The target was a receptor ligand binding region domain-containing protein from Rosaceae: MAAAAAAVENTKIPVNVGVVVDLDAPSGKTYLSCIKMALQDFYASHAHFNTRLVLHTRNSNQTVVGAAAAALDLIKNVEVQAILGPETSMQASFVVNLGDEAHVPIVSFSASVPL

The starting antibody Fv, with heavy (HC) and light (LC) chains each numbered sequentially, was: VH: DVQLQESGPSLVKPSQTLSLTCSVTGDSVEFQLNSWIRKFPGNRLEYMGYVDVTGEIDYNPSLKSRISITRDTSKNQYYLDLNSVTTEDTATYYCANRPAPYWGQGTLVTVSA VL: DIVLTQSPATLSVTPGNSVSLSCRASQSVGNKLHWYQQKSHESPRLLIKAVSNPMSGIPSRFSGSGSGTDFTLSINSVETEDFGMYFCQQSRLLRLTFGGGTKLEIK

All structures and binding effects here were computed, not measured.

The first variant combined HC F31Y and D58F with LC K32R and K49P, and predicted binding was far weaker. HC Phe31 had rested against target Leu32, Lys36 and Leu55, and HC Asp58 had hydrogen-bonded to target Asn10. LC Lys49, in the framework, had paired with target Glu79, while LC Lys32 had no steady partner. The variant could not be placed reliably, so no single mutation could be blamed.

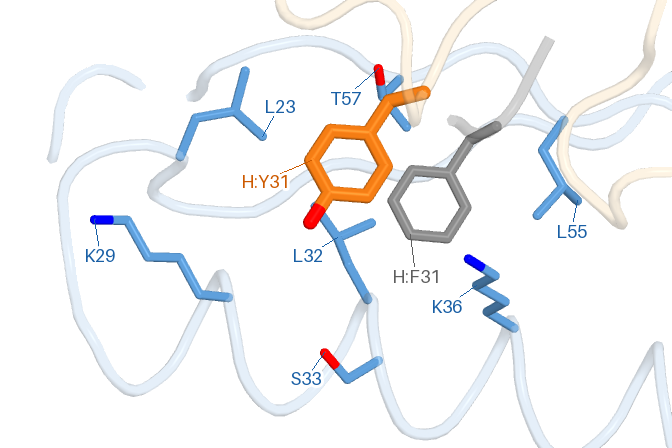
HC F31Y overlaid on the earlier pose, with the old side chain gray, the new one orange, and target residues including Leu32, Lys36 and Leu55 blue. Each close-up shows one of several predicted models, with close polar atoms joined by dashes; a bond that most other predictions lack is treated as absent in the text.

With R98E and A100L in HC CDR3, computed binding went down relative to the start. HC Arg98 had only grazed the target, and glutamate did no more. HC Leu100 reached target Val78, which alanine had not, but HC Tyr50 and Asp58 lost their hydrogen bonds to target Asn10. Those losses may have outweighed the added hydrophobic contact.

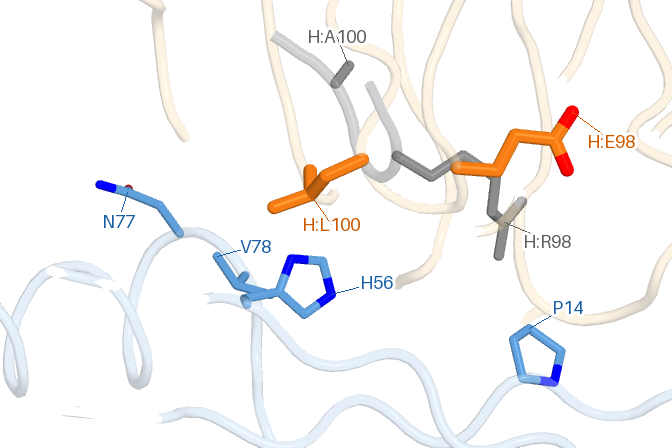
HC R98E and A100L with target Pro14, His56, Asn77 and Val78.

HC F31E and R98L, together with LC N31H and L94W, decreased predicted affinity sharply. LC Leu94, in CDR3, had lain against target Lys12, Pro14 and Arg52, sharing a backbone hydrogen bond with Lys12. No dependable pose emerged. Tryptophan may have been too bulky there, and glutamate at HC 31 poorly suited to the target's leucines, but neither was tested alone.

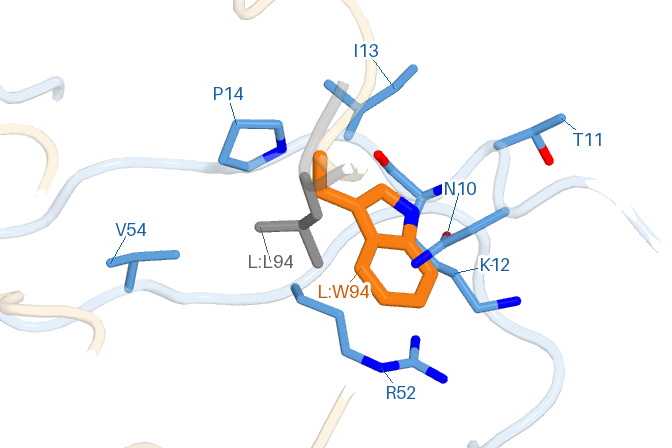
LC L94W overlaid on the earlier pose, near target Lys12, Pro14 and Arg52.

Next came HC T54I and Y102W, and predicted binding was stronger. In CDR2, HC Thr54 had touched target Leu39, Gln40 and Tyr43, whereas isoleucine kept only Tyr43. In CDR3, HC Tyr102 had skimmed target Arg58, while the larger tryptophan settled against target Asn77 and Val78. HC Ser28 also gained a backbone hydrogen bond to target Thr57. Extra buried surface plausibly helped, and both mutations were carried forward as the running best.

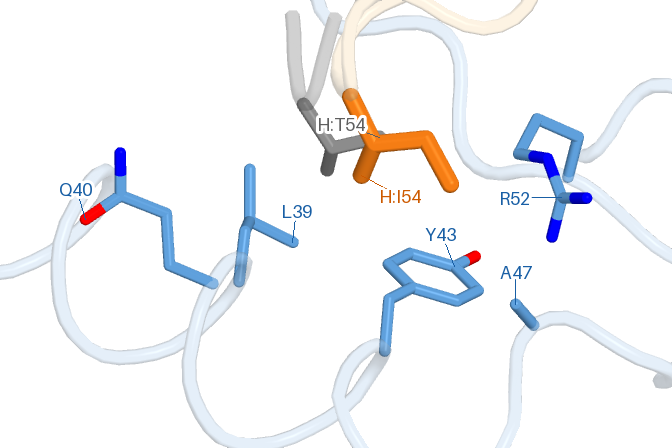
HC T54I beside target Leu39, Gln40 and Tyr43.

Adding HC F31R and LC L93Y sent computed binding far down. In the running best, HC Phe31 of CDR1 lay among target Leu32, Leu39 and Leu55, next to Lys36, and LC Leu93 touched target Thr11. The new contacts could not be modelled with confidence. Arginine would be expected to fit badly beside leucines and a lysine, although the tyrosine may also have contributed.

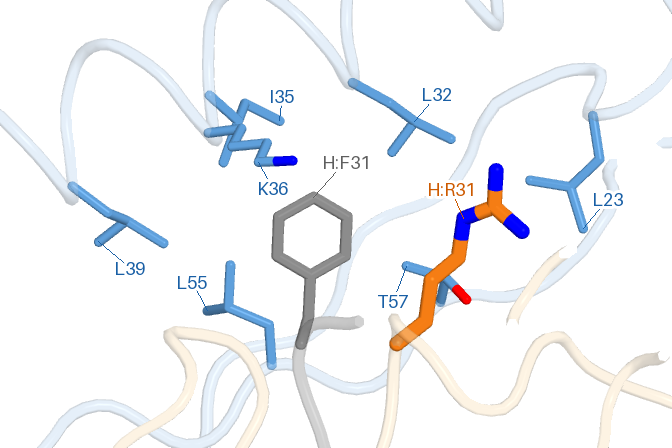
HC F31R overlaid on the earlier pose, among target Leu32, Lys36, Leu39 and Leu55.

For HC F31M with E56F, predicted affinity decreased. The pose shifted, and HC Met31 met target Leu23 and Thr57, leaving most of the ring's former partners. In CDR2, HC Phe56 lay against target Gln40, Tyr43 and Arg52, but could not reproduce glutamate's salt bridge to Arg52. HC Asp27 also lost its hydrogen bonds to target Thr57. The new packing apparently did not compensate.

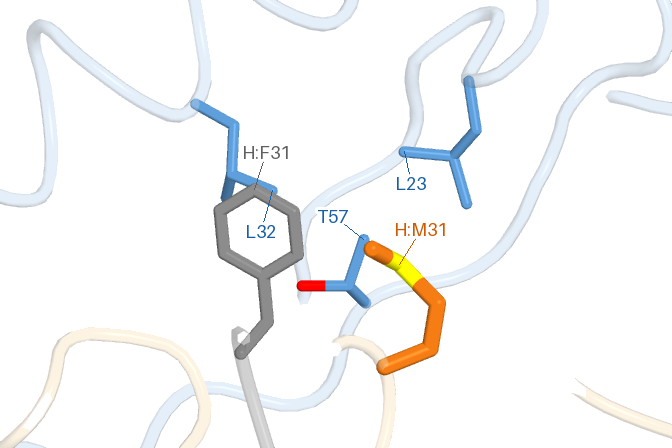
HC F31M near target Leu23, Leu32 and Thr57, with the old binder overlaid on the new pose.

Predicted binding was much weaker with HC I54V and E56K. Going to valine moved HC 54 from target Tyr43 to Gln40, and HC Lys56 found no steady partner in place of the salt bridge to target Arg52. Reversing a charge opposite an arginine was a likely cost, though HC Asp27 also lost its salt bridge to target Arg58.

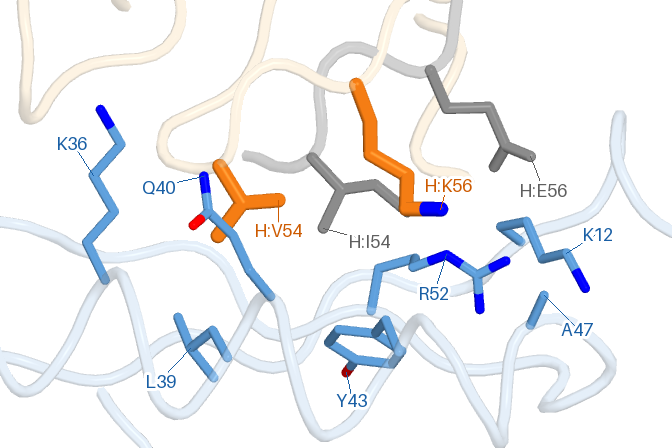
HC I54V and E56K with target Gln40, Tyr43 and Arg52.

In LC CDR3, R92E and L94R produced a large decrease in predicted affinity. LC Arg92 had been at the fringe of the interface, whereas LC Leu94 had nestled against target Lys12, Ile13, Pro14 and Arg52. Without a trustworthy pose the cause stayed uncertain, but an arginine there could have been repelled by the target's neighboring positive charges.

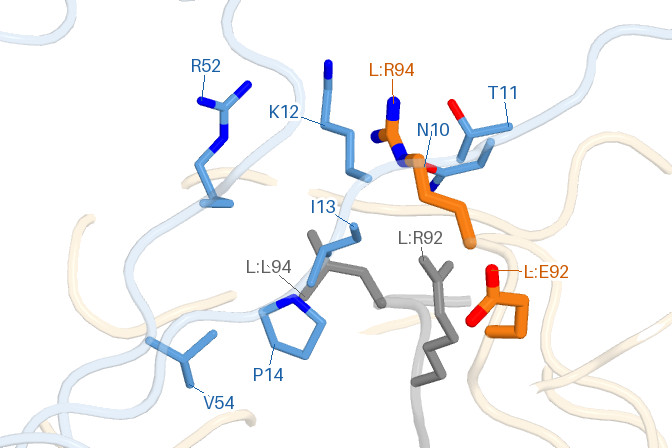
LC R92E and L94R overlaid on the earlier pose, near target Lys12, Ile13, Pro14 and Arg52.

Computed binding went down when HC D27E, F31N, Q32M and I54V were combined. In a shifted pose, HC Glu27 lost aspartate's polar bonds to target Thr57 and Arg58, and HC Met32 lost glutamine's hydrogen bond to target His56. HC Asn31 offered only a backbone hydrogen bond to target Thr57 in place of the ring's broad packing. HC Val54 picked up target Lys36, Leu39 and Gln40, seemingly too little to offset the CDR1 losses.

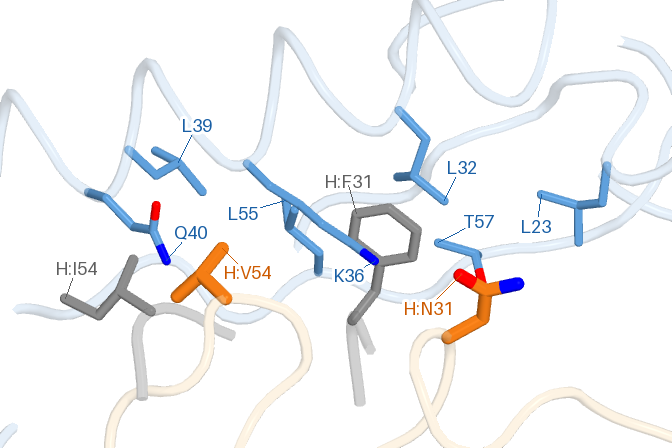
HC F31N and I54V near target Lys36, Leu39, Gln40 and Thr57, with the old binder overlaid on the new pose.

Another variant carried HC S28D, Q32T, R98E and P99L, and predicted affinity increased. The pose moved, with HC Asp28 trading serine's backbone bond to target Thr57 for a salt bridge to target Lys29. Where arginine had hardly made contact, HC Glu98 hydrogen-bonded to target His56 and paired with Arg58. HC Leu99 reached target Pro14, which proline had not. HC Thr32 gave up the bond to target His56, and HC Asp27 its bonds to target Thr57.

Acids facing basic residues probably helped, but R98E had made no such bridge alongside A100L, so its value seemed to depend on context. All four mutations entered the running best.

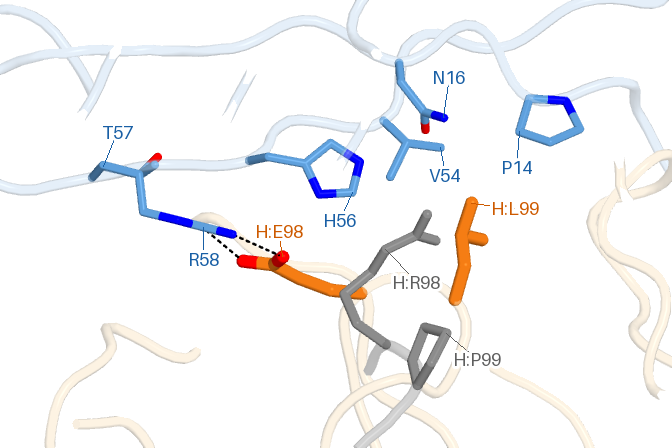
HC R98E and P99L near target Pro14, His56 and Arg58, with the old binder overlaid on the new pose.

On that background, HC E98S and LC L94S made predicted binding far weaker. HC Ser98 lost glutamate's hold on target His56 and Arg58. LC Ser94 retained the backbone bond to target Lys12 but no longer covered Pro14 or Arg52, and the pose shifted. Serine presumably lacked the charge for one site and the nonpolar bulk for the other.

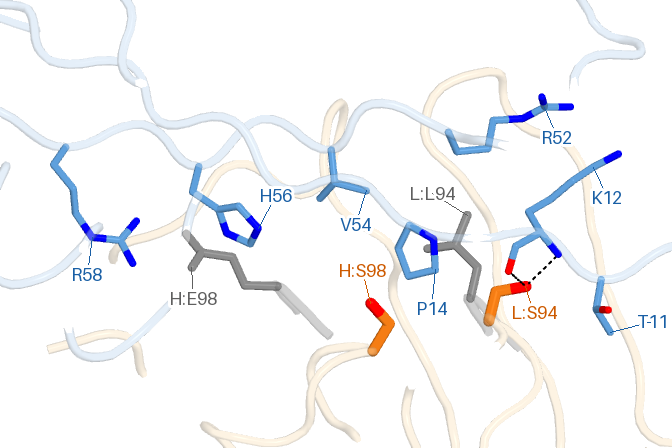
HC E98S and LC L94S with target Lys12, Pro14, His56 and Arg58.

At the same positions, HC E98D and LC L94I brought computed binding down. LC Ile94 preserved leucine's contacts, but HC Asp98 merely brushed target Leu55 and His56 and made no bridge to Arg58. That suggested aspartate was too short despite its charge, although LC Asn53 also lost a hydrogen bond to target Glu79.

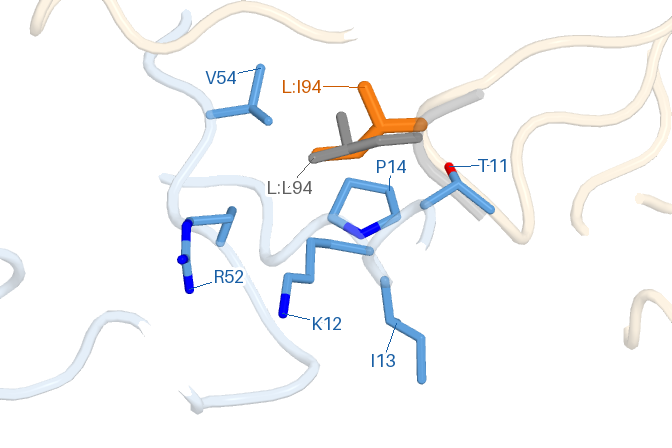
LC L94I beside target Lys12, Pro14 and Arg52.

Predicted affinity decreased greatly with HC D28N and L99P. Neutral HC Asn28 could not keep the salt bridge to target Lys29, and the restored HC Pro99 left target Pro14. As the pose shifted, HC Phe31 lost target Lys29 and Ser33, while HC Asp27 regained some earlier bonds. One or both of the replaced residues probably helped hold the running best's orientation.

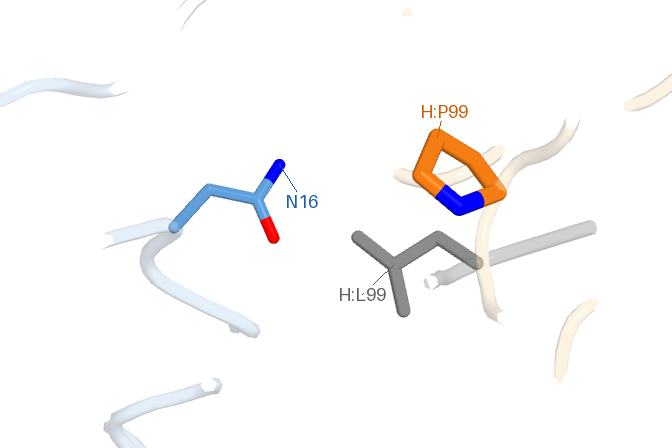
HC L99P near target Asn16, with the old binder overlaid on the new pose.

The pair HC E30D and LC L93I gave weaker predicted binding. Local contacts did not explain it: HC Asp30 still formed a salt bridge with target Lys36, and LC Ile93 still touched target Thr11. The cost may have come from a change in pose, which drew HC Phe31 away from target Lys29, Leu32 and Ser33 toward Leu39 and Leu55.

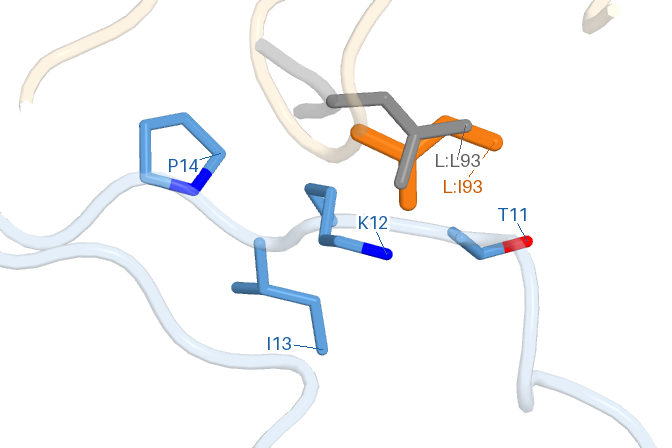
LC L93I alongside target Thr11, Lys12, Ile13 and Pro14.

With P101F and W102Y in HC CDR3, computed binding went up. HC Pro101 had no steady partner, and in the running best's pose HC Trp102 only grazed target Arg58. Now HC Phe101 covered target Asn77 and Val78, while HC Tyr102 lay against target Arg58 and hydrogen-bonded to it. HC Leu99 also reached target Val54, and LC Asn53 bonded to target Lys76. The rings appeared to divide the work, one burying surface and the other supplying a polar group. Both mutations were kept.

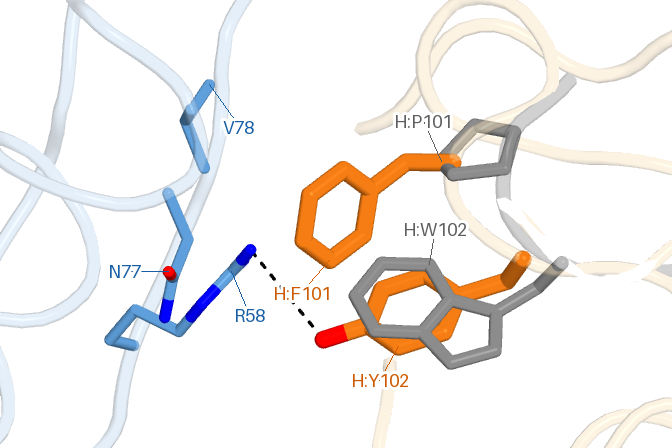
HC P101F and W102Y with target Arg58, Asn77 and Val78.

Combining HC D28Q, E56Y and Y102D with LC R95Y left predicted binding much weaker. HC Gln28 and Tyr56 lost the salt bridges to target Lys29 and Arg52, although the tyrosine still touched Arg52. HC Asp102 did not engage target Arg58 despite its opposite charge. LC Tyr95 met target Asn10, giving up arginine's contact with target Thr11. Several of these losses probably added together.

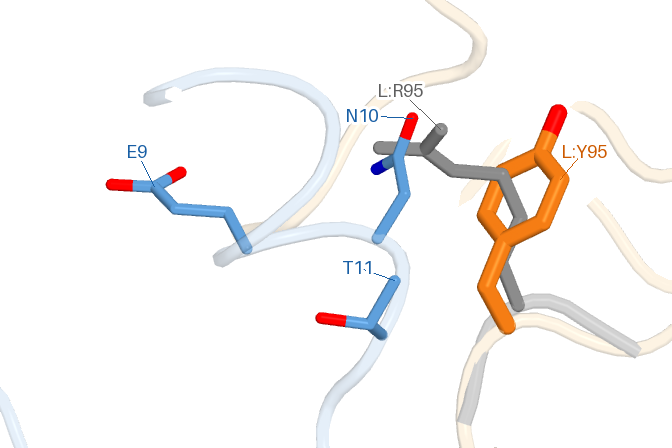
LC R95Y near target Glu9, Asn10 and Thr11.

The best design overall carried HC S28D, Q32T, T54I, R98E, P99L and P101F, with HC 102 back at tyrosine and the LC unchanged. Its interface was modelled confidently, and its predicted binding was far stronger than the start's.

Its sequence was: VH: DVQLQESGPSLVKPSQTLSLTCSVTGDDVEFTLNSWIRKFPGNRLEYMGYVDVIGEIDYNPSLKSRISITRDTSKNQYYLDLNSVTTEDTATYYCANELAFYWGQGTLVTVSA VL: DIVLTQSPATLSVTPGNSVSLSCRASQSVGNKLHWYQQKSHESPRLLIKAVSNPMSGIPSRFSGSGSGTDFTLSINSVETEDFGMYFCQQSRLLRLTFGGGTKLEIK

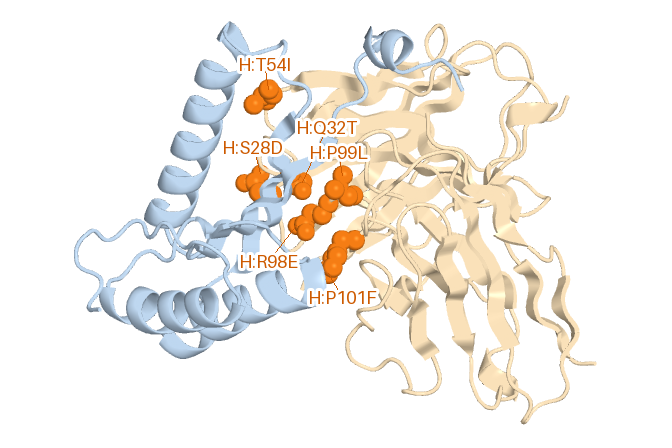
The whole final complex, with the target pale blue, the binder pale orange, and side chains that differ from the start as orange spheres.

Taken together, the predictions favored acidic residues facing the target's basic ones: HC Asp28 at Lys29, HC Glu30 at Lys36, HC Glu56 at Arg52, and HC Glu98 at His56 and Arg58. Between these they favored nonpolar packing, with HC Phe31 on the target helix around Leu32, HC Ile54 by target Leu39 and Tyr43, and HC Leu99 and LC Leu94 against target Pro14. Aromatic rings suited the end of HC CDR3, with Phe101 on target Asn77 and Val78 and Tyr102 on target Arg58.

Because mutations always came in groups, these assignments remained inferences. The predictions argued against neutralizing or reversing those acids, shortening the glutamates at HC 30 or 98, returning HC 99 to proline, and replacing HC Phe31 or LC Leu94. Even variants with only conservative swaps lowered predicted affinity, so side-chain reach and shape seemed to matter alongside charge.